Mutating a nanobody against the Veg protein

The target was the Veg protein of Bacillota, or possibly one domain of it. Its binding site combined helical surface with strands near the C-terminus.

Target sequence: MGEREELIRIRSALEKSVGQKVRLTAKKGRKKAVVRHGVIEETFPSIFTVKLDNTIEQLPSSSRRVSYSYTDILTKVIEIAKC

Starting nanobody: QVQLVESGGGLVQAGGSLRLSCAASGRTYILKFTGWFRQAQGKEREFVATIRLSDGTTYYTNSVKGRFTISRDDATNTVYLQMNSLKPEDTAIYYCAAMVFDFEDEIPDPGFYLYWGQGTQVTVSS

Residues are numbered sequentially along each chain, not by an antibody scheme. All structures and outcomes are computed predictions and may not reflect real binding. Each variant was made from the best design so far, called the reference, and compared with it.

1. With asparagine in place of Leu114, the variant's predicted affinity was far below that of the reference. This CDR3 leucine had packed against target Arg9 and Ile10, with a backbone hydrogen bond to Arg9. The variant had no reliable pose, suggesting that a polar amide was a poor substitute for hydrocarbon against this helix.

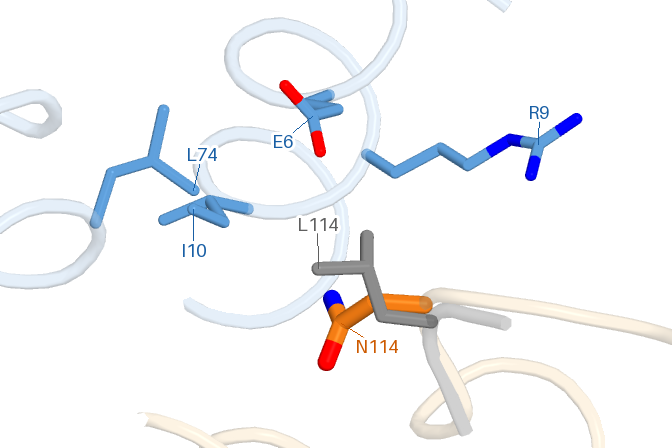
Asparagine in place of Leu114 near target Arg9 and Ile10, with the old side chain gray, the new one orange and target residues blue. In every panel, a dashed line is a polar contact in that particular model; the discussion ignores those that don't recur across predictions.

2. Leucine in place of Asp102 was assessed, and the predicted verdict was a large loss. In CDR3, Asp102 had rested on target Ala81 and formed backbone-to-backbone hydrogen bonds with Ile80 and Lys82. Leucine can make the same backbone bonds, so these contacts did not readily explain why the binding mode became uncertain.

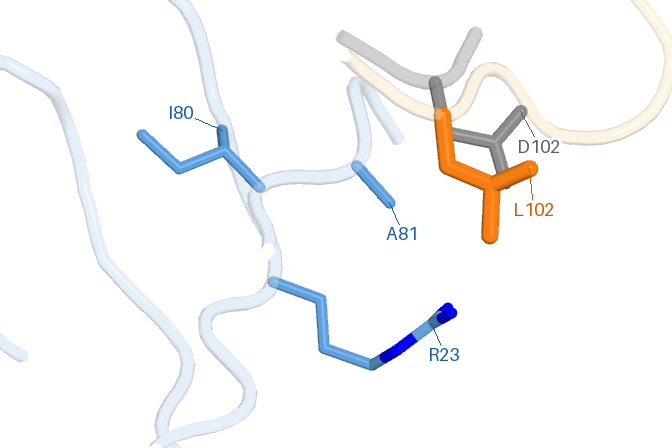
Leucine in place of Asp102, with target Arg23, Ile80 and Ala81.

3. Where serine stood in place of Tyr29, leucine in place of Phe101 and asparagine in place of Asp102, modelled affinity fell sharply. Tyr29 in CDR1 had lain against target Lys76 and bonded to it through its backbone, while Phe101 in CDR3 had touched target Ala13, Leu14, Ile73 and Ile80. Two rings and a charge disappeared together, so the lack of a dependable pose could not be traced to one mutation.

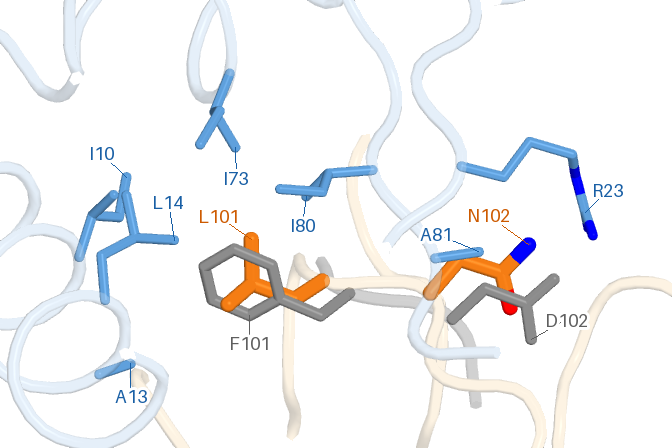
Leucine in place of Phe101 and asparagine in place of Asp102, near target Leu14, Ile73 and Ile80.

4. Following the introduction of valine in place of Ile30, tyrosine in place of Asp102 and threonine in place of Glu104, the binder was expected to bind much less tightly. Ile30 in CDR1 had packed on target Leu74. Glu104 in CDR3 had touched target Cys83, paired backbones with Lys82 and made a salt bridge with Arg23, which threonine could not reproduce. No clear pose emerged, and any of the mutations might have contributed.

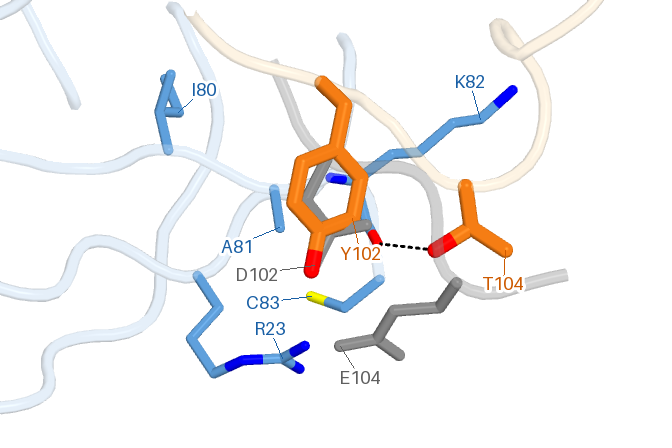
Tyrosine in place of Asp102 and threonine in place of Glu104, beside target Arg23 and Ile80 to Cys83.

5. With tryptophan in place of Arg27, serine in place of Phe112 and asparagine in place of Tyr115, computed affinity was much lower. Arg27 in CDR1 had hydrogen-bonded to the backbone of target Leu74. In CDR3, Phe112 had covered target Ala13 and Lys82, and Tyr115 had touched Met1 and Glu6, hydrogen-bonding to the latter. Lost aromatic packing was one possible reason for the unresolved pose.

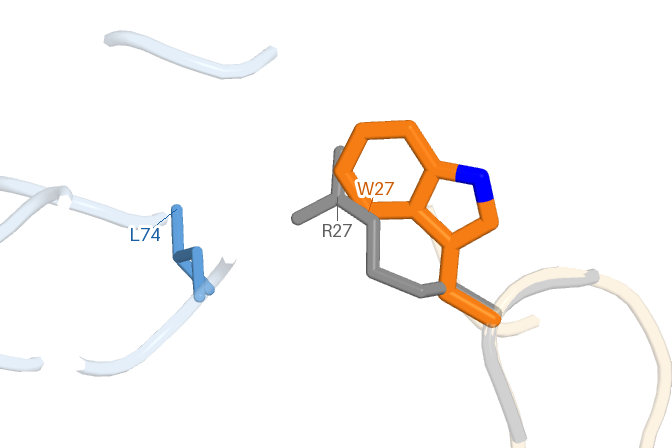
Tryptophan in place of Arg27, overlaid on the reference pose near target Leu74.

6. Arginine in place of Ile30 drew a predicted verdict of heavy loss. The isoleucine had made a nonpolar contact with target Leu74, which probably suited a long, charged side chain poorly. The variant could not be placed with confidence.

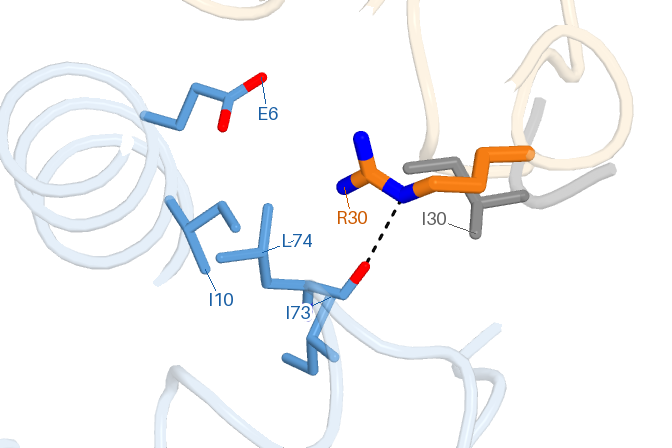
Arginine in place of Ile30, with target Ile10, Ile73 and Leu74.

7. Where lysine stood in place of Phe101, predicted affinity dropped steeply. The ring had occupied a hydrophobic patch that included target Leu14, Ile73 and Ile80. Burying a charge there would presumably be costly, and no convincing complex was obtained.

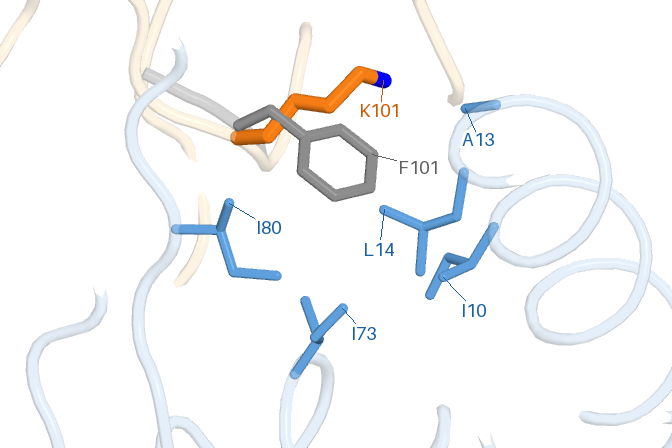
Lysine in place of Phe101, overlaid on the reference pose near target Leu14, Ile73 and Ile80.

8. With methionine in place of Arg27, aspartate in place of Gly111 and tyrosine in place of Leu114, the binder was expected to hold the target far more weakly. Gly111 in CDR3 had only grazed target Ala13 and Lys16. Larger side chains at 111 and 114 may have crowded the helix, but the pose was too doubtful to tell.

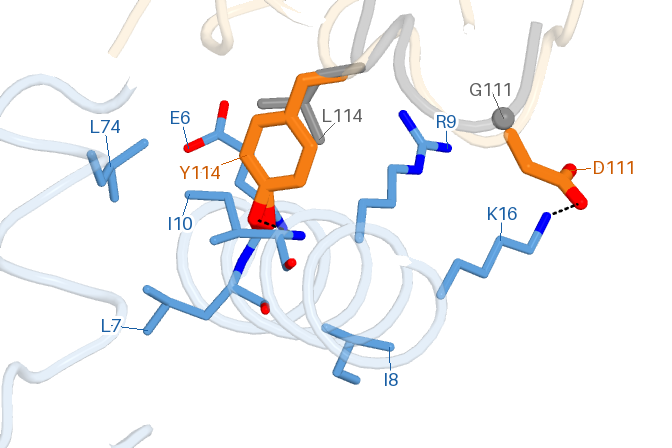
Tyrosine in place of Leu114 and aspartate in place of Gly111, near target Arg9, Ile10 and Lys16.

9. With isoleucine in place of Phe103, modelled affinity lay well below that of the reference. This CDR3 ring had packed along target Lys82. The variant lacked a trustworthy pose despite remaining hydrophobic, which suggested that size or shape mattered here.

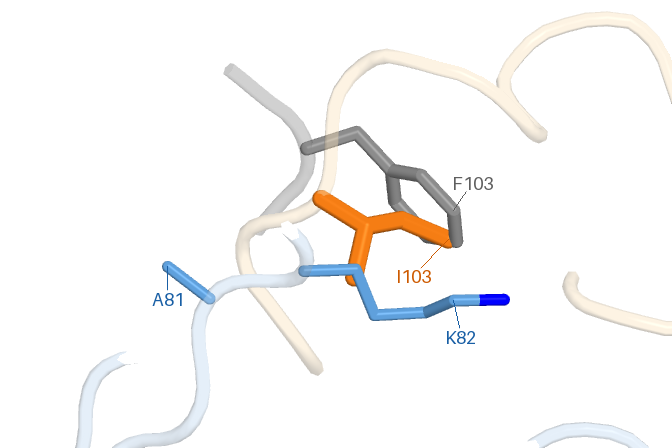
Isoleucine in place of Phe103, overlaid on the reference pose beside target Ala81 and Lys82.

10. Methionine in place of Phe101 was assessed, and the computed verdict was a large loss, with no settled pose. Although nonpolar, the flexible side chain may have fitted less well among target Leu14, Ile73 and Ile80 in this background.

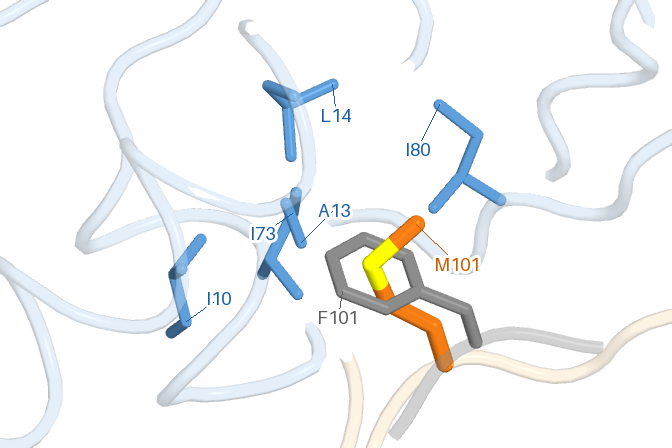
Methionine in place of Phe101, with target Leu14, Ile73 and Ile80.

11. Where arginine stood in place of Lys32, arginine in place of Phe101 and lysine in place of Tyr115, predicted affinity declined greatly. Lys32 in CDR1 had formed a salt bridge with target Glu79 while lying near the like charge of Lys76. Arginine preserved that charge, so the new charges at 101 and 115 were likelier, though unproven, causes of the indeterminate pose.

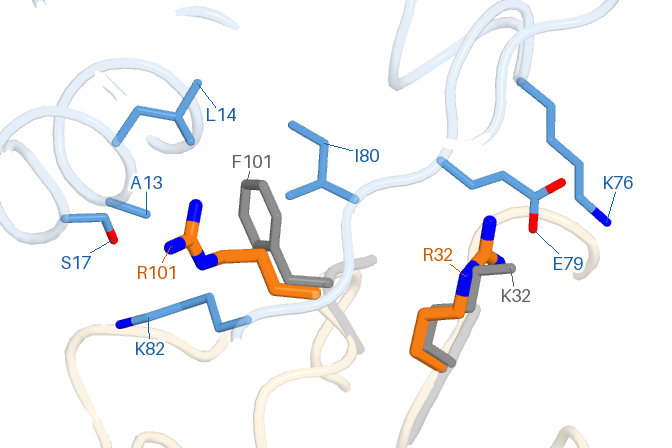
Arginine in place of both Phe101 and Lys32, overlaid on the reference pose near target Leu14, Lys76 and Glu79.

12. Following the introduction of glycine in place of Arg27, the binder was expected to bind more tightly. The hydrogen bond to target Leu74 vanished, and glycine made no lasting contact. In CDR3, Phe101 exchanged target Ile73 for Ile10, Phe103 gained Leu14 and Ile80, and Glu104 lost its bonds to Arg23 and Lys82. The added hydrophobic packing may have outweighed the polar losses. This variant became the reference.

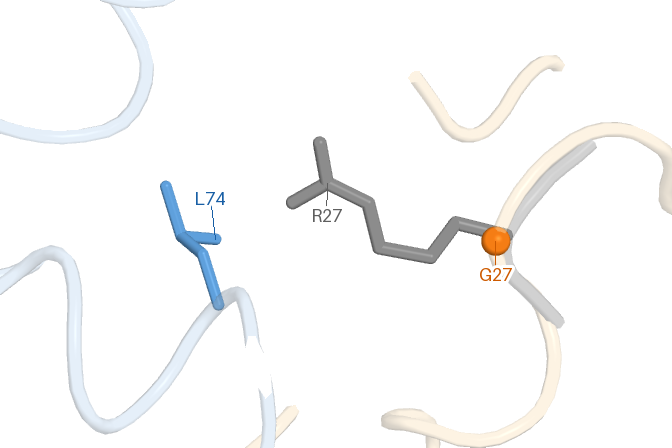
Glycine in place of Arg27, near target Leu74.

13. With leucine in place of Phe101, the variant's computed affinity was far lower than that of the new reference. The ring had spanned target Ile10, Ala13, Leu14 and Ile80. A smaller side chain perhaps underfilled the patch in this arrangement, although no firm pose was available to show it.

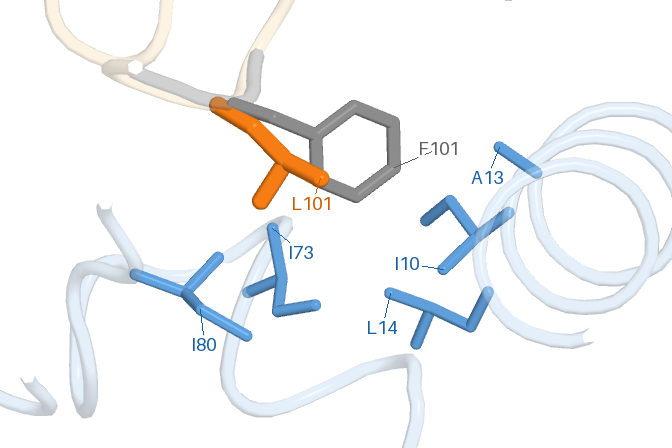
Leucine in place of Phe101, overlaid on the reference pose near target Ile10, Ala13, Leu14 and Ile80.

14. Arginine in place of Pro108 drew a predicted verdict of gain. Neither residue touched the target consistently, so direct contacts did not explain the result. Removing proline may have let CDR3 adjust its shape. The mutation was kept in the reference, alongside Gly27.

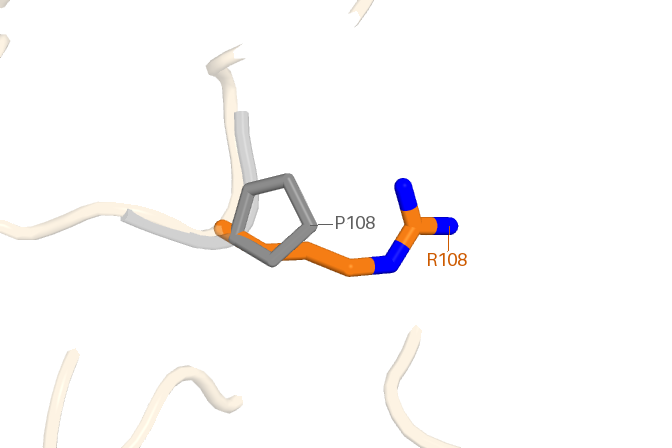
Arginine in place of Pro108, with no target residue near enough to be drawn.

15. Where proline stood in place of both Phe101 and Phe103, and valine in place of Tyr115, modelled affinity fell a long way. The phenylalanines had together covered target Ile10, Ala13, Leu14 and Ile80 to Lys82, and Tyr115 had hydrogen-bonded to Glu6. Reduced packing, a constrained backbone or the missing hydroxyl could each have left the complex ill defined.

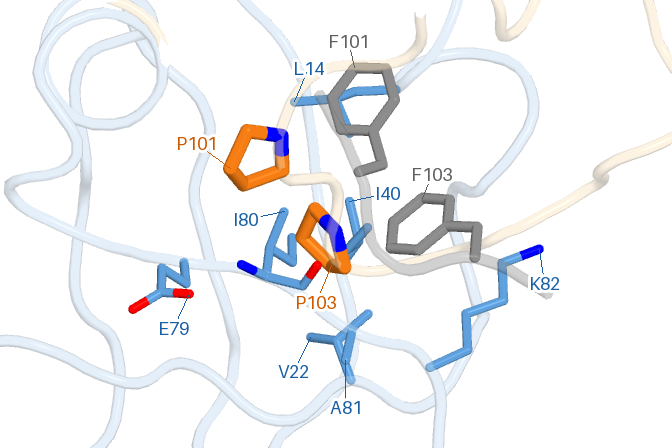
Proline in place of Phe101 and Phe103, overlaid on the reference pose near target Leu14, Val22 and Ile80.

16. With arginine in place of Gly27, isoleucine in place of Thr28 and leucine in place of Phe101, the binder was expected to bind more tightly. Arg27 restored the hydrogen bond to the backbone of target Leu74, while position 28 in CDR1 still made no stable contact. Leu101 packed on target Leu14 and Ile73, whereas the ring had touched Ile10, Ala13 and Leu14. No single mutation could be credited, but the contrast with variant 13 suggested that leucine's effect depended on the surrounding sequence. All three were kept.

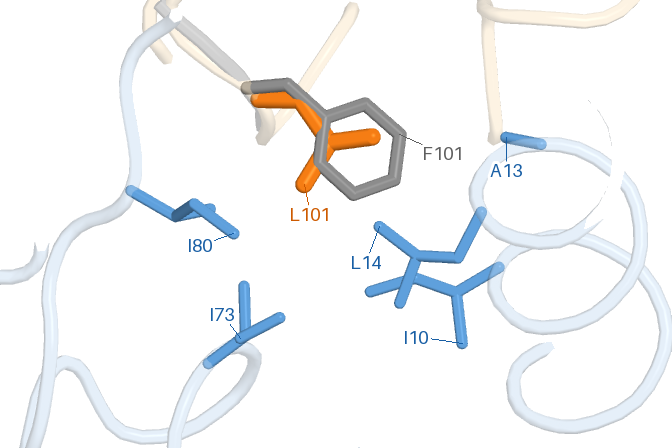
Leucine in place of Phe101, with target Ile10, Ala13, Leu14, Ile73 and Ile80.

Variant 16 was the best design overall, with a confidently modelled interface and predicted binding far better than at the start. It differed from the starting nanobody by Ile28, Leu101 and Arg108.

Final nanobody: QVQLVESGGGLVQAGGSLRLSCAASGRIYILKFTGWFRQAQGKEREFVATIRLSDGTTYYTNSVKGRFTISRDDATNTVYLQMNSLKPEDTAIYYCAAMVLDFEDEIRDPGFYLYWGQGTQVTVSS

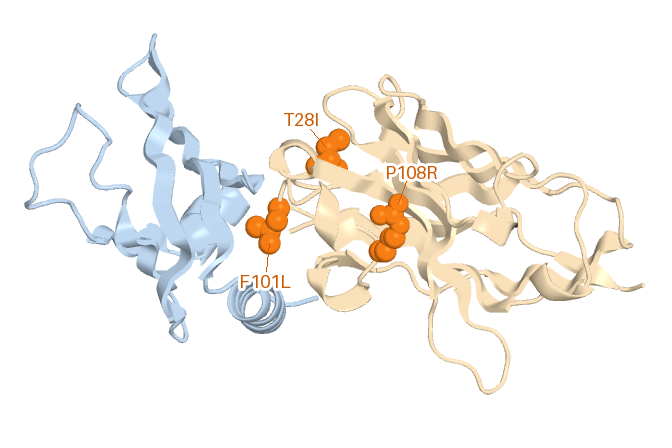
The final complex, with the target pale blue, the binder pale orange and side chains that differ from the start as orange spheres.

The predictions favored a hydrophobic center supplied by CDR3. Binder Val100 and Leu101 covered target Ile73, Leu101 also met Leu14, and Phe103 reached Leu14, Val22 and Ile80 to Lys82. Position 101 suited phenylalanine or, in the final background, leucine, while 103 did best with its ring. Binder Asp102 paired its backbone with target Ile80, and Phe112, Leu114 and Tyr115 lined the helix bearing target Glu6, Arg9, Ile10 and Ala13.

At the edges, the models favored complementary charges: binder Lys32 with target Glu79, Asp105 and Glu106 with target Lys82, and Asp109 with target Lys16, though none of these pairs was tested alone. In CDR1, Tyr29 and Ile30 provided packing against target Leu74 to Lys76, whereas the hydrogen bond from Arg27 appeared dispensable. The predictions argued against positive charge at binder positions 30 and 101, a small polar residue at 114, and replacing Asp102 or Phe103.